# Substitutions in a minibinder against a Thoracicalcarea DH domain-containing protein

## The starting design and its position on the target

The starting design was a 63-residue minibinder, two helices joined by a loop, modelled against a DH domain-containing protein from Thoracicalcarea. All structures and effects on binding described here came from computational prediction and are at best plausible estimates, since none was measured.

Target sequence: MEMVNATDARYRLTECLLAGERRYLASVRSLEHVYGTPLRKLSSISAEEHRQLFTGIQPVCSVSAMLISKLESTLDTWDSETTRVGGLFSKQLIHQYEEYLKFHQTARRLYRQKQATDEEFVEFCRLRRGAAKHTLDALLLLPIPSDGDILTPQLMLSNMLWPAI

Starting binder sequence: MSERDKRAVELFSLMNADLIRIRKLNNQMFDYPEGSPEAKEKMRQIKETIEELADLAEELAEV

The binder's first helix made most of the contacts. Its Phe12 and Met15 lay against target Phe89, its Leu19 and Ile22 against target Tyr97, and its Arg23 along the target loop from Ile144 to Ser146. Farther on, binder Phe30 rested among target His104, Gln105, Arg108 and Arg109. The second helix ran back alongside, setting Met43, Ile50, Glu58 and Leu60 against target Gln105, Glu98, Lys91 and Phe89, respectively.

Each trial made one or two substitutions in the baseline, meaning the best binder up to that point, and was compared with it.

## The amino terminus and the second helix

Trial 1 put glutamate in place of Met1 and methionine in place of Ala54, and the variant was predicted to bind more weakly. Binder position 1 had no steady target contact either way. Ala54 had only grazed target Ile94, whereas the longer methionine lay against target Lys91, Ile94 and His95. Elsewhere, binder Arg4 settled against target Arg84 and binder Phe30 lost target His104. Added contact was evidently no guarantee of a gain, although neither substitution could be blamed alone. Both were dropped.

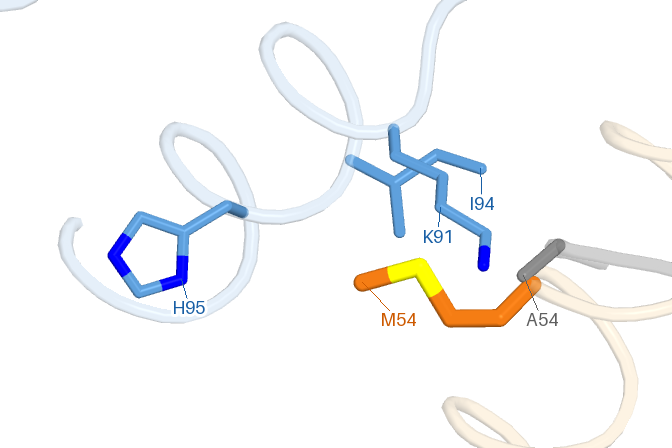
Methionine in place of Ala54 near target Lys91, Ile94 and His95, with the old side chain gray, the new one orange and target residues blue. The close-ups each come from a single predicted structure, whose polar contacts are dashed; the text goes by what most predictions agree on, which may be fewer bonds.

In trial 2, isoleucine in place of Met43 was predicted to stabilize the complex. Methionine had rested on target Gln105, which the shorter, branched isoleucine hardly reached. Binder Arg23 gained contact with target Leu141, while binder Glu58 lost its salt bridge to target Lys91. The local contacts did not explain the improvement. Ile43 entered the baseline.

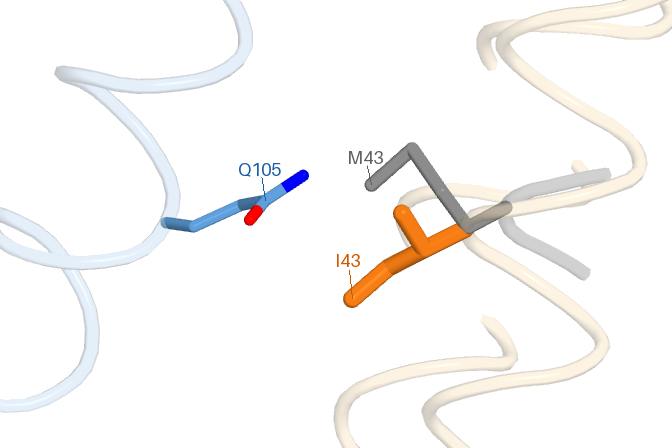
Isoleucine in place of Met43, with target Gln105.

## The middle of the first helix and its surroundings

Methionine in place of Leu19, in trial 3, left predicted binding essentially unchanged. Leucine had touched target Tyr97, Pro145 and Gln154; methionine kept only Pro145, and the bridge from binder Glu58 to target Lys91 reappeared. A flexible hydrophobic side chain seemed acceptable here but offered no advantage, so leucine stayed.

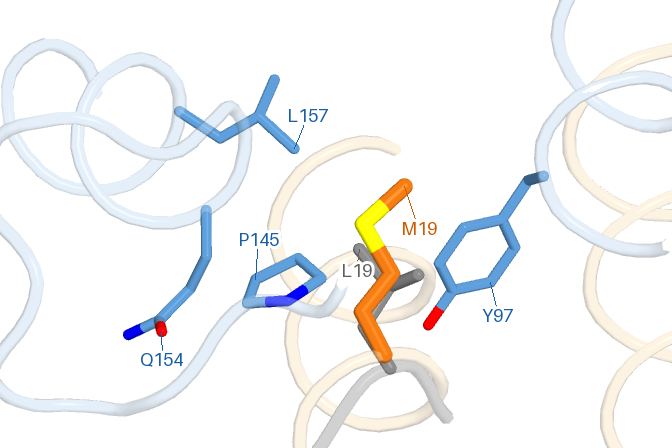
Methionine in place of Leu19, with target Tyr97, Pro145, Gln154 and Leu157.

Trial 4 combined phenylalanine in place of Leu19 with threonine in place of Ala57 and was predicted to improve binding. Phenylalanine held target Tyr97 and Pro145 but gave up Gln154. Threonine kept alanine's contacts with target Phe89 and Ile94 and added Ser90. Binder Glu58 regained its salt bridge, while binder Met15 lost target Phe89. An aromatic ring plausibly suited the tyrosine and proline rings, and threonine may have filled its partly polar site better, but their contributions were not separated. Both were carried forward.

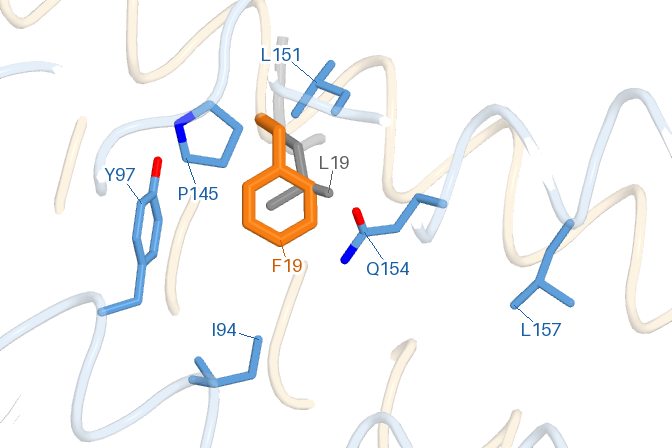
Phenylalanine in place of Leu19, with target residues including Tyr97, Pro145 and Gln154.

With histidine in place of Asn26, the design in trial 5 was expected to be a stronger binder. In the baseline, asparagine only skimmed target Leu101, His104, Gln105 and Ile144. Histidine lay firmly against the first three and formed a hydrogen bond with target His104. Its ring probably supplied more packing surface while remaining polar enough for this mixed site. His26 was retained.

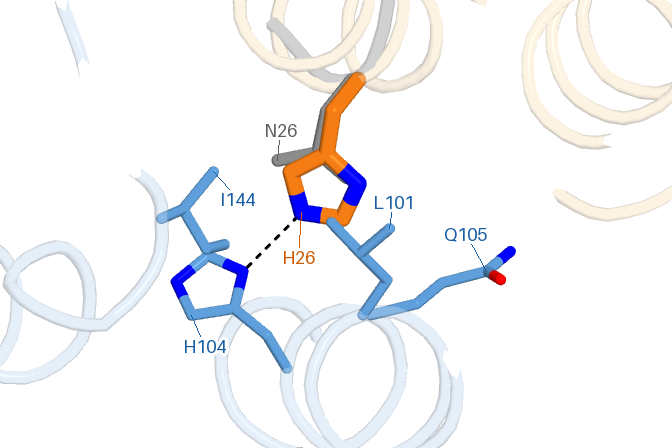
Histidine in place of Asn26, with target Leu101, His104, Gln105 and Ile144.

## The edges of the interface

Trial 6 introduced phenylalanine in place of both Met1 and Tyr32, with no appreciable change in predicted binding. Binder Met1 by now touched target Leu161, and phenylalanine did the same. At binder position 32, the ring remained at the fringe of target Arg109 with or without its hydroxyl. Neither substitution altered the contacts, and neither was kept.

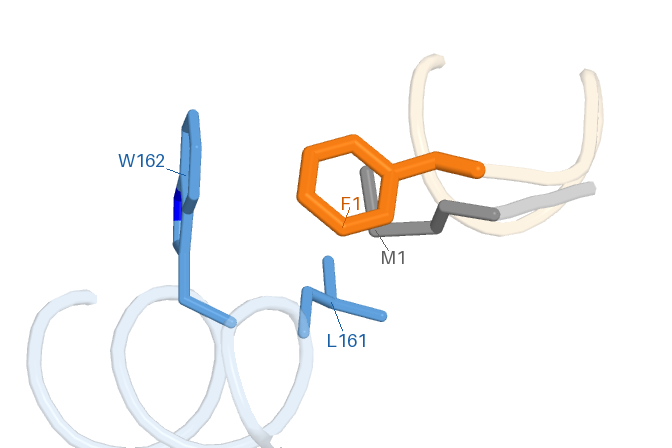
Phenylalanine in place of Met1, with target Leu161 and Trp162.

Predicted binding was also about the same in trial 7, which placed leucine in place of Met29 and arginine in place of Glu58. Leucine took over methionine's contact with target Gln105, although binder His26 lost its own. Arginine, carrying the same charge as target Lys91, gave up the salt bridge and found no steady partner. The bridge therefore appeared dispensable, unless the leucine had compensated for it. The baseline stood.

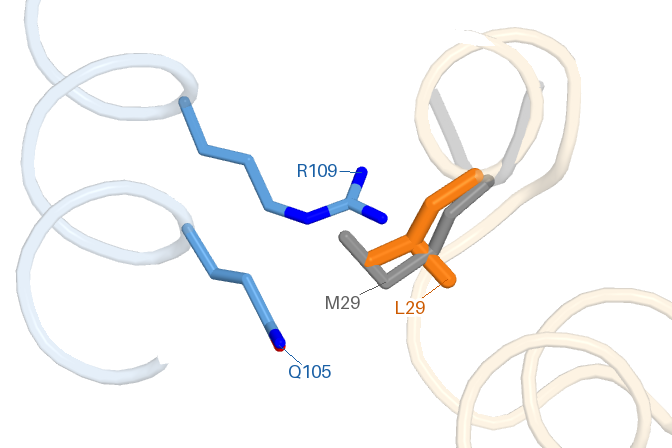
Leucine in place of Met29, with target Gln105 and Arg109.

## The surface from target Gly86 to Tyr97

In trial 8, methionine in place of Leu53 was predicted to stabilize the complex. Both side chains rested on target Ile94 and Tyr97, so the visible gains lay elsewhere: binder Phe12 reached target Val85, binder Met15 recovered target Phe89, and binder Ile50 met target Tyr97. The unbranched methionine may have let both helices settle more closely onto this hydrophobic surface. Met53 joined the baseline.

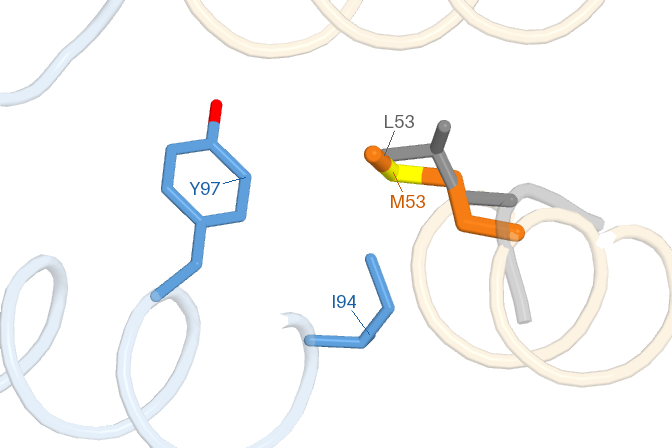
Methionine in place of Leu53, with target Ile94 and Tyr97.

Asparagine in place of Leu60, tested in trial 9, was predicted to impair binding. Leucine had covered target Gly86 and Phe89, whereas asparagine merely brushed Gly86 and Gly87. Binder Phe12 lost target Val85, and target Arg10 lost both its salt bridge with binder Asp5 and its proximity to the like-charged binder Arg4. A polar amide was presumably a poor cover for an aromatic ring and the flat surface at a glycine. Leucine was kept.

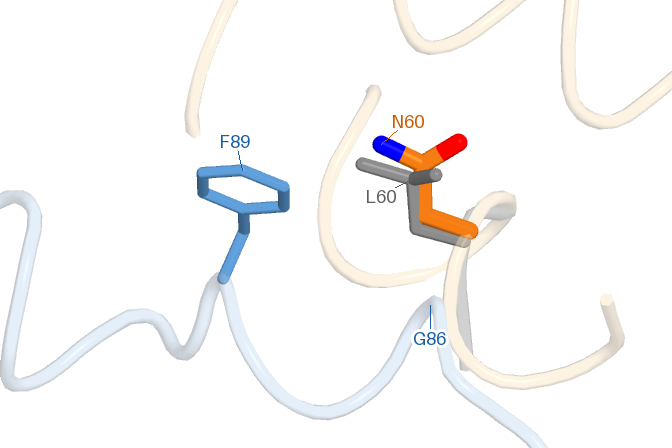
Asparagine in place of Leu60, with target Gly86 and Phe89.

## Charged and polar contacts

Trial 10 put aspartate in place of Glu34, in the binder's loop, and predicted binding was effectively unchanged. Glutamate had leaned on target Arg109. Aspartate kept that contact, made a salt bridge to it and hydrogen-bonded to target Gln105. Meanwhile, binder Val9 and Phe12 lost target Leu157 and Leu13, respectively. Those losses may have offset the new bonds, or competition from water may have made the bonds worth little. Aspartate was not adopted.

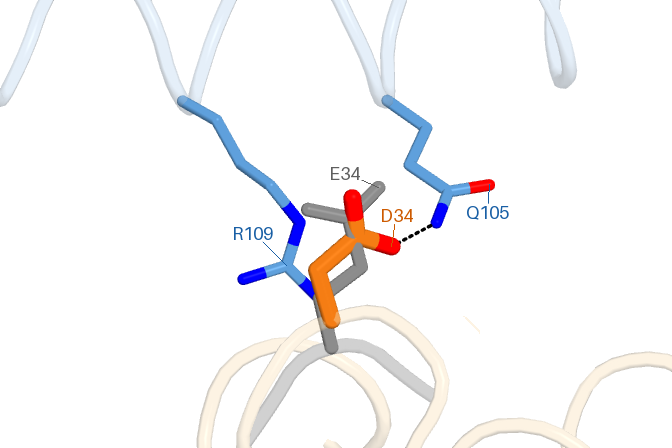
Aspartate in place of Glu34, with target Gln105 and Arg109.

The design in trial 11, with tyrosine in place of Asp5 and leucine in place of Arg23, was expected to be a weaker binder. Tyrosine exchanged the salt bridge to target Arg10 for packing against Ala9 and Arg10. Binder Arg23 had stretched across target Leu141, Ile144, Pro145 and Ser146 and hydrogen-bonded to the Ile144 backbone; leucine touched only target Pro143. Binder Phe19 and Asn27 gained contacts, but binder Val9, Phe12 and Met15 lost some. Losing the hold on the target loop was a plausible cause, though the pairing left this uncertain. Both substitutions were discarded.

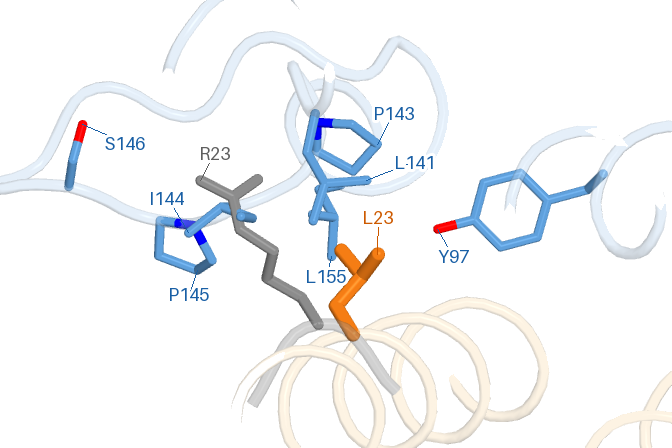
Leucine in place of Arg23, with target residues including Leu141 and Pro143 to Ser146.

In trial 12, asparagine in place of Glu58 made no real difference to predicted binding. Packing and a salt bridge with target Lys91 gave way to a hydrogen bond, and binder Thr57 formed another to the same residue. Neutral polar groups apparently served as well as a charge. The baseline did not change.

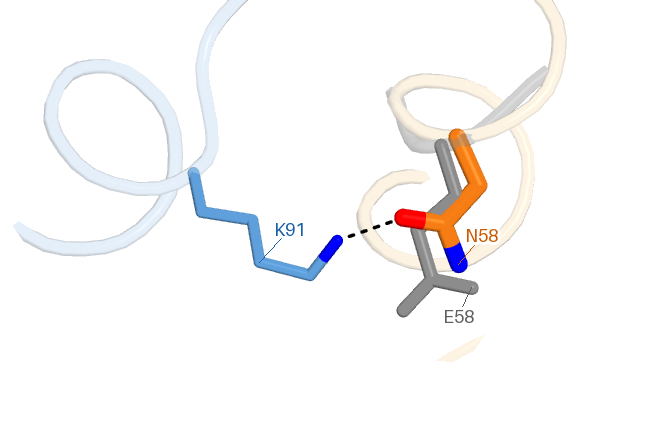
Asparagine in place of Glu58, with target Lys91.

Histidine in place of Glu58, in trial 13, likewise left predicted binding unchanged. It lay against target Lys91, as glutamate had, with a hydrogen bond replacing the salt bridge. Together with the arginine and asparagine variants, this suggested that the position was permissive. Glu58 remained.

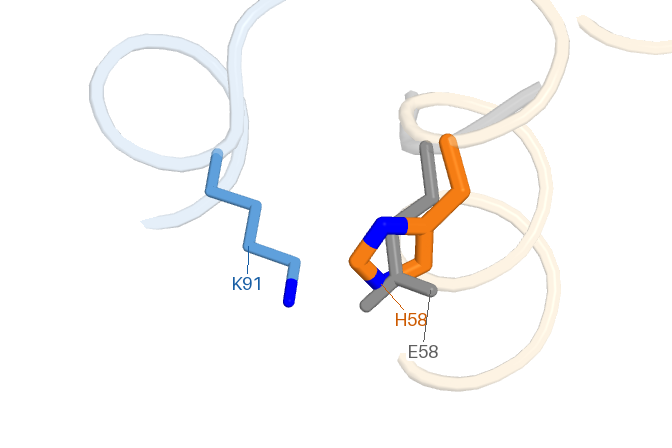
Histidine in place of Glu58, with target Lys91.

## Contacts near target Phe89, Tyr97 and Arg109

Trial 14 used asparagine in place of both Glu34 and Leu60, and predicted binding was reduced. Binder position 34 stayed against target Arg109. Position 60 again lost target Phe89 and only grazed Gly86, and binder Phe12 again lost target Val85. Because asparagine at 60 had been unfavorable alone in trial 9, it was the likelier cause. Neither substitution was retained.

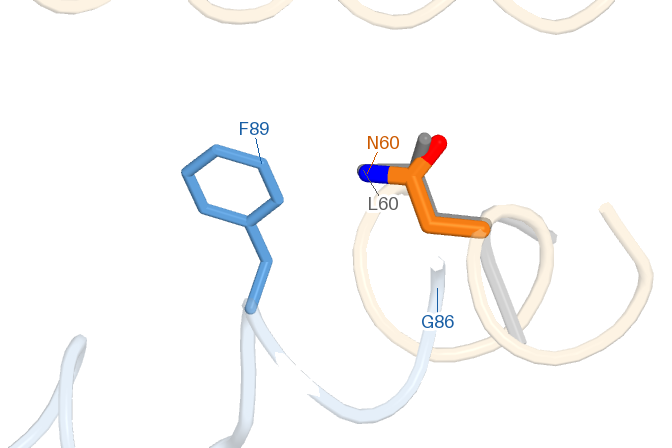
Asparagine in place of Leu60, with target Gly86 and Phe89.

Glutamate in place of Asn16 and alanine in place of Phe19, in trial 15, were together predicted to destabilize the complex. Binder position 16 remained marginal, shifting from target Leu151 and Gln154 to Thr152. Phe19 had by now spanned target Phe89, Tyr97 and Pro145, but alanine scarcely reached the last two. Binder Phe12 and Met15 also lost hydrophobic contacts. Removing the ring probably left a gap in the middle of the interface, although the glutamate may have contributed. The pair was dropped.

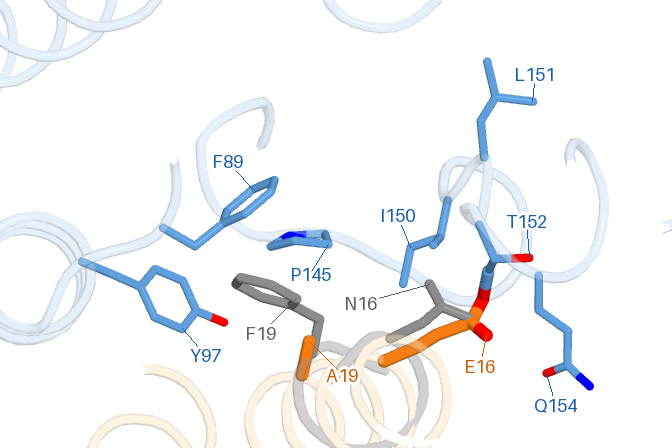
Alanine in place of Phe19 and glutamate in place of Asn16, with target residues including Phe89, Tyr97, Pro145 and Thr152.

Trial 16 put aspartate in place of Phe19 and arginine in place of Phe30, and the variant was predicted to bind far more weakly. No reliable bound arrangement emerged, so new contacts could not be assigned. In the baseline pose, aspartate would have brought a charge among target Phe89, Tyr97 and Pro145, and arginine would have faced the like charges of target Arg108 and Arg109. Either could have been disruptive, and neither was carried forward.

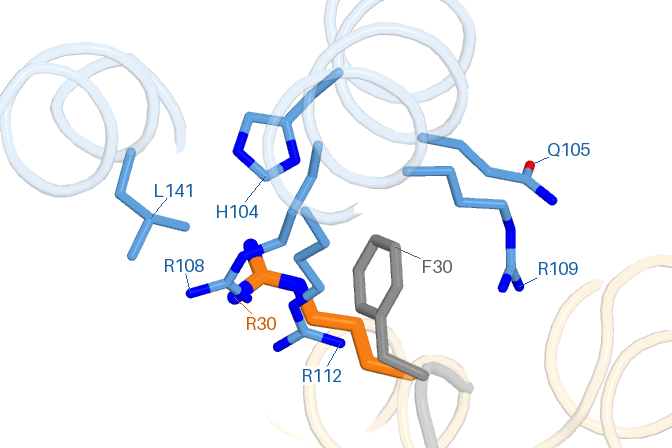
Arginine in place of Phe30, with the variant laid onto the earlier design's pose near target His104, Gln105, Arg108, Arg109 and Arg112.

## The binder's turn and the target loop at Ile144

With tryptophan in place of Tyr32, in trial 17, predicted binding stayed about level. The larger ring, like tyrosine, had only glancing contact with target Arg109. This loop position seemed too peripheral for extra aromatic surface to matter, and tyrosine was kept.

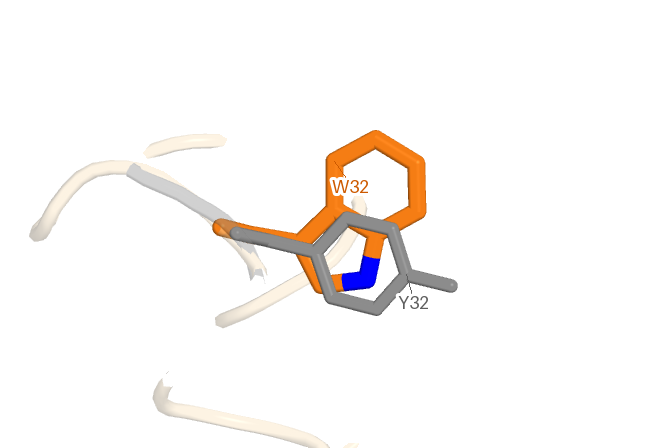
Tryptophan in place of Tyr32, with no target residue close enough to be drawn.

In trial 18, tyrosine in place of Met29 had a neutral effect on predicted binding. It preserved the contact with target Gln105 and extended to Arg109, which also gained a hydrogen bond from the backbone of binder Tyr32. Binder Arg23, however, lost target Pro145. Gains at the rim may have been small or cancelled by that loss. The baseline kept methionine.

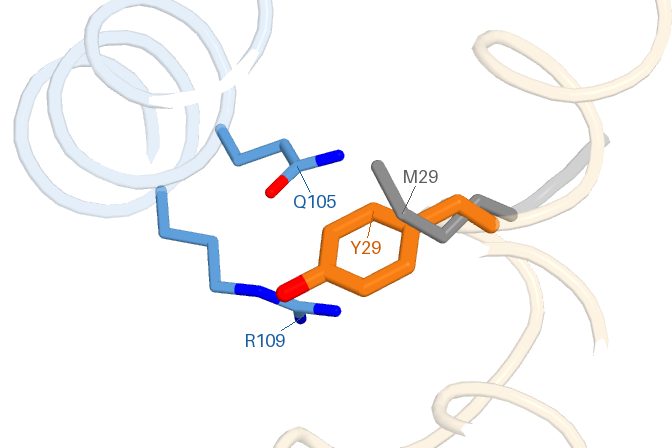
Tyrosine in place of Met29, with target Gln105 and Arg109.

Valine in place of Arg23, in trial 19, was predicted to impair binding. Of arginine's four partners, valine retained only target Ile144, without the backbone hydrogen bond. Binder Phe19 lost target Pro145, and binder His26 lost target His104 and Ile144. New hydrogen bonds from binder Asn27 to target Arg108 and from the binder Val63 backbone to target Arg10 did not compensate. Consistent with trial 11, a shorter nonpolar side chain seemed unable to replace arginine's reach and polar tip. Arg23 was kept.

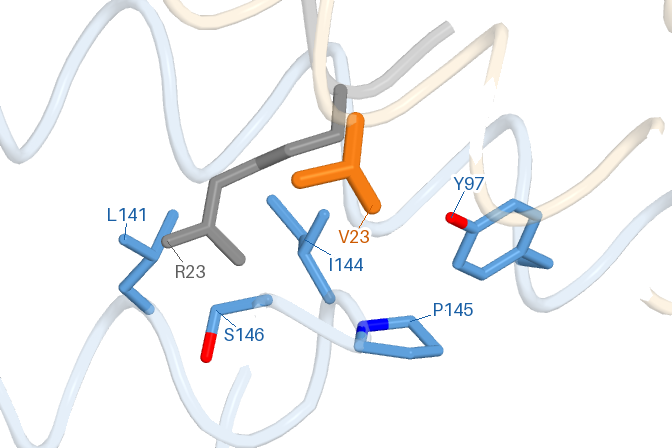
Valine in place of Arg23, with target Tyr97, Leu141, Ile144, Pro145 and Ser146.

## The resulting design and what the target favored

The best design was that of trial 8, which differed from the start by Phe19, His26, Ile43, Met53 and Thr57. It had a confidently modelled interface and was predicted to bind far more tightly than the starting design.

Final binder sequence: MSERDKRAVELFSLMNADFIRIRKLHNQMFDYPEGSPEAKEKIRQIKETIEEMADLTEELAEV

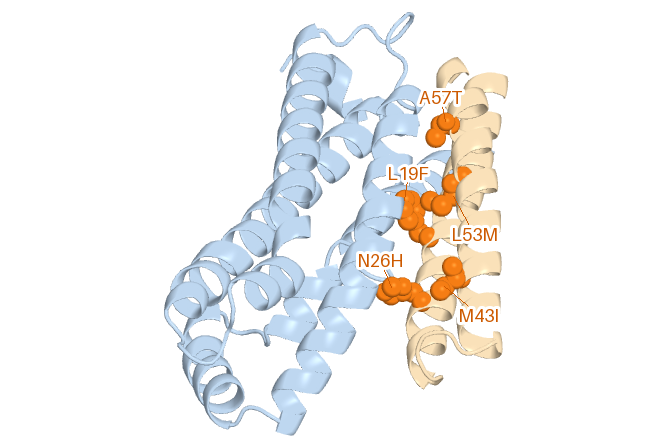
The whole final complex, with the target pale blue, the binder pale orange and the side chains that differ from the start as orange spheres.

The predictions favored continuous hydrophobic cover over target Phe89, Ile94, Tyr97 and Pro145. This came from a large nonpolar side chain at binder position 19, methionine at 53 and leucine at 60, supported by the untested Phe12, Met15 and Ile22. Phe19 and Thr57 were favored as a pair. Along the target's Ile144 loop, the predictions preferred a long hydrogen-bond donor, arginine, at binder position 23. Beside target His104 they preferred a polar ring at 26, with Phe30 lying next to target Arg108 and Arg109. Isoleucine was favored at binder position 43 despite making little direct contact.

Binder positions 29, 32, 34 and 58 appeared tolerant, and additional contacts there brought no predicted gain. The predictions argued against a small polar side chain at 60, shorter nonpolar ones at 23 and, on the evidence of paired substitutions only, a tiny or charged residue at 19 or a positive charge at 30.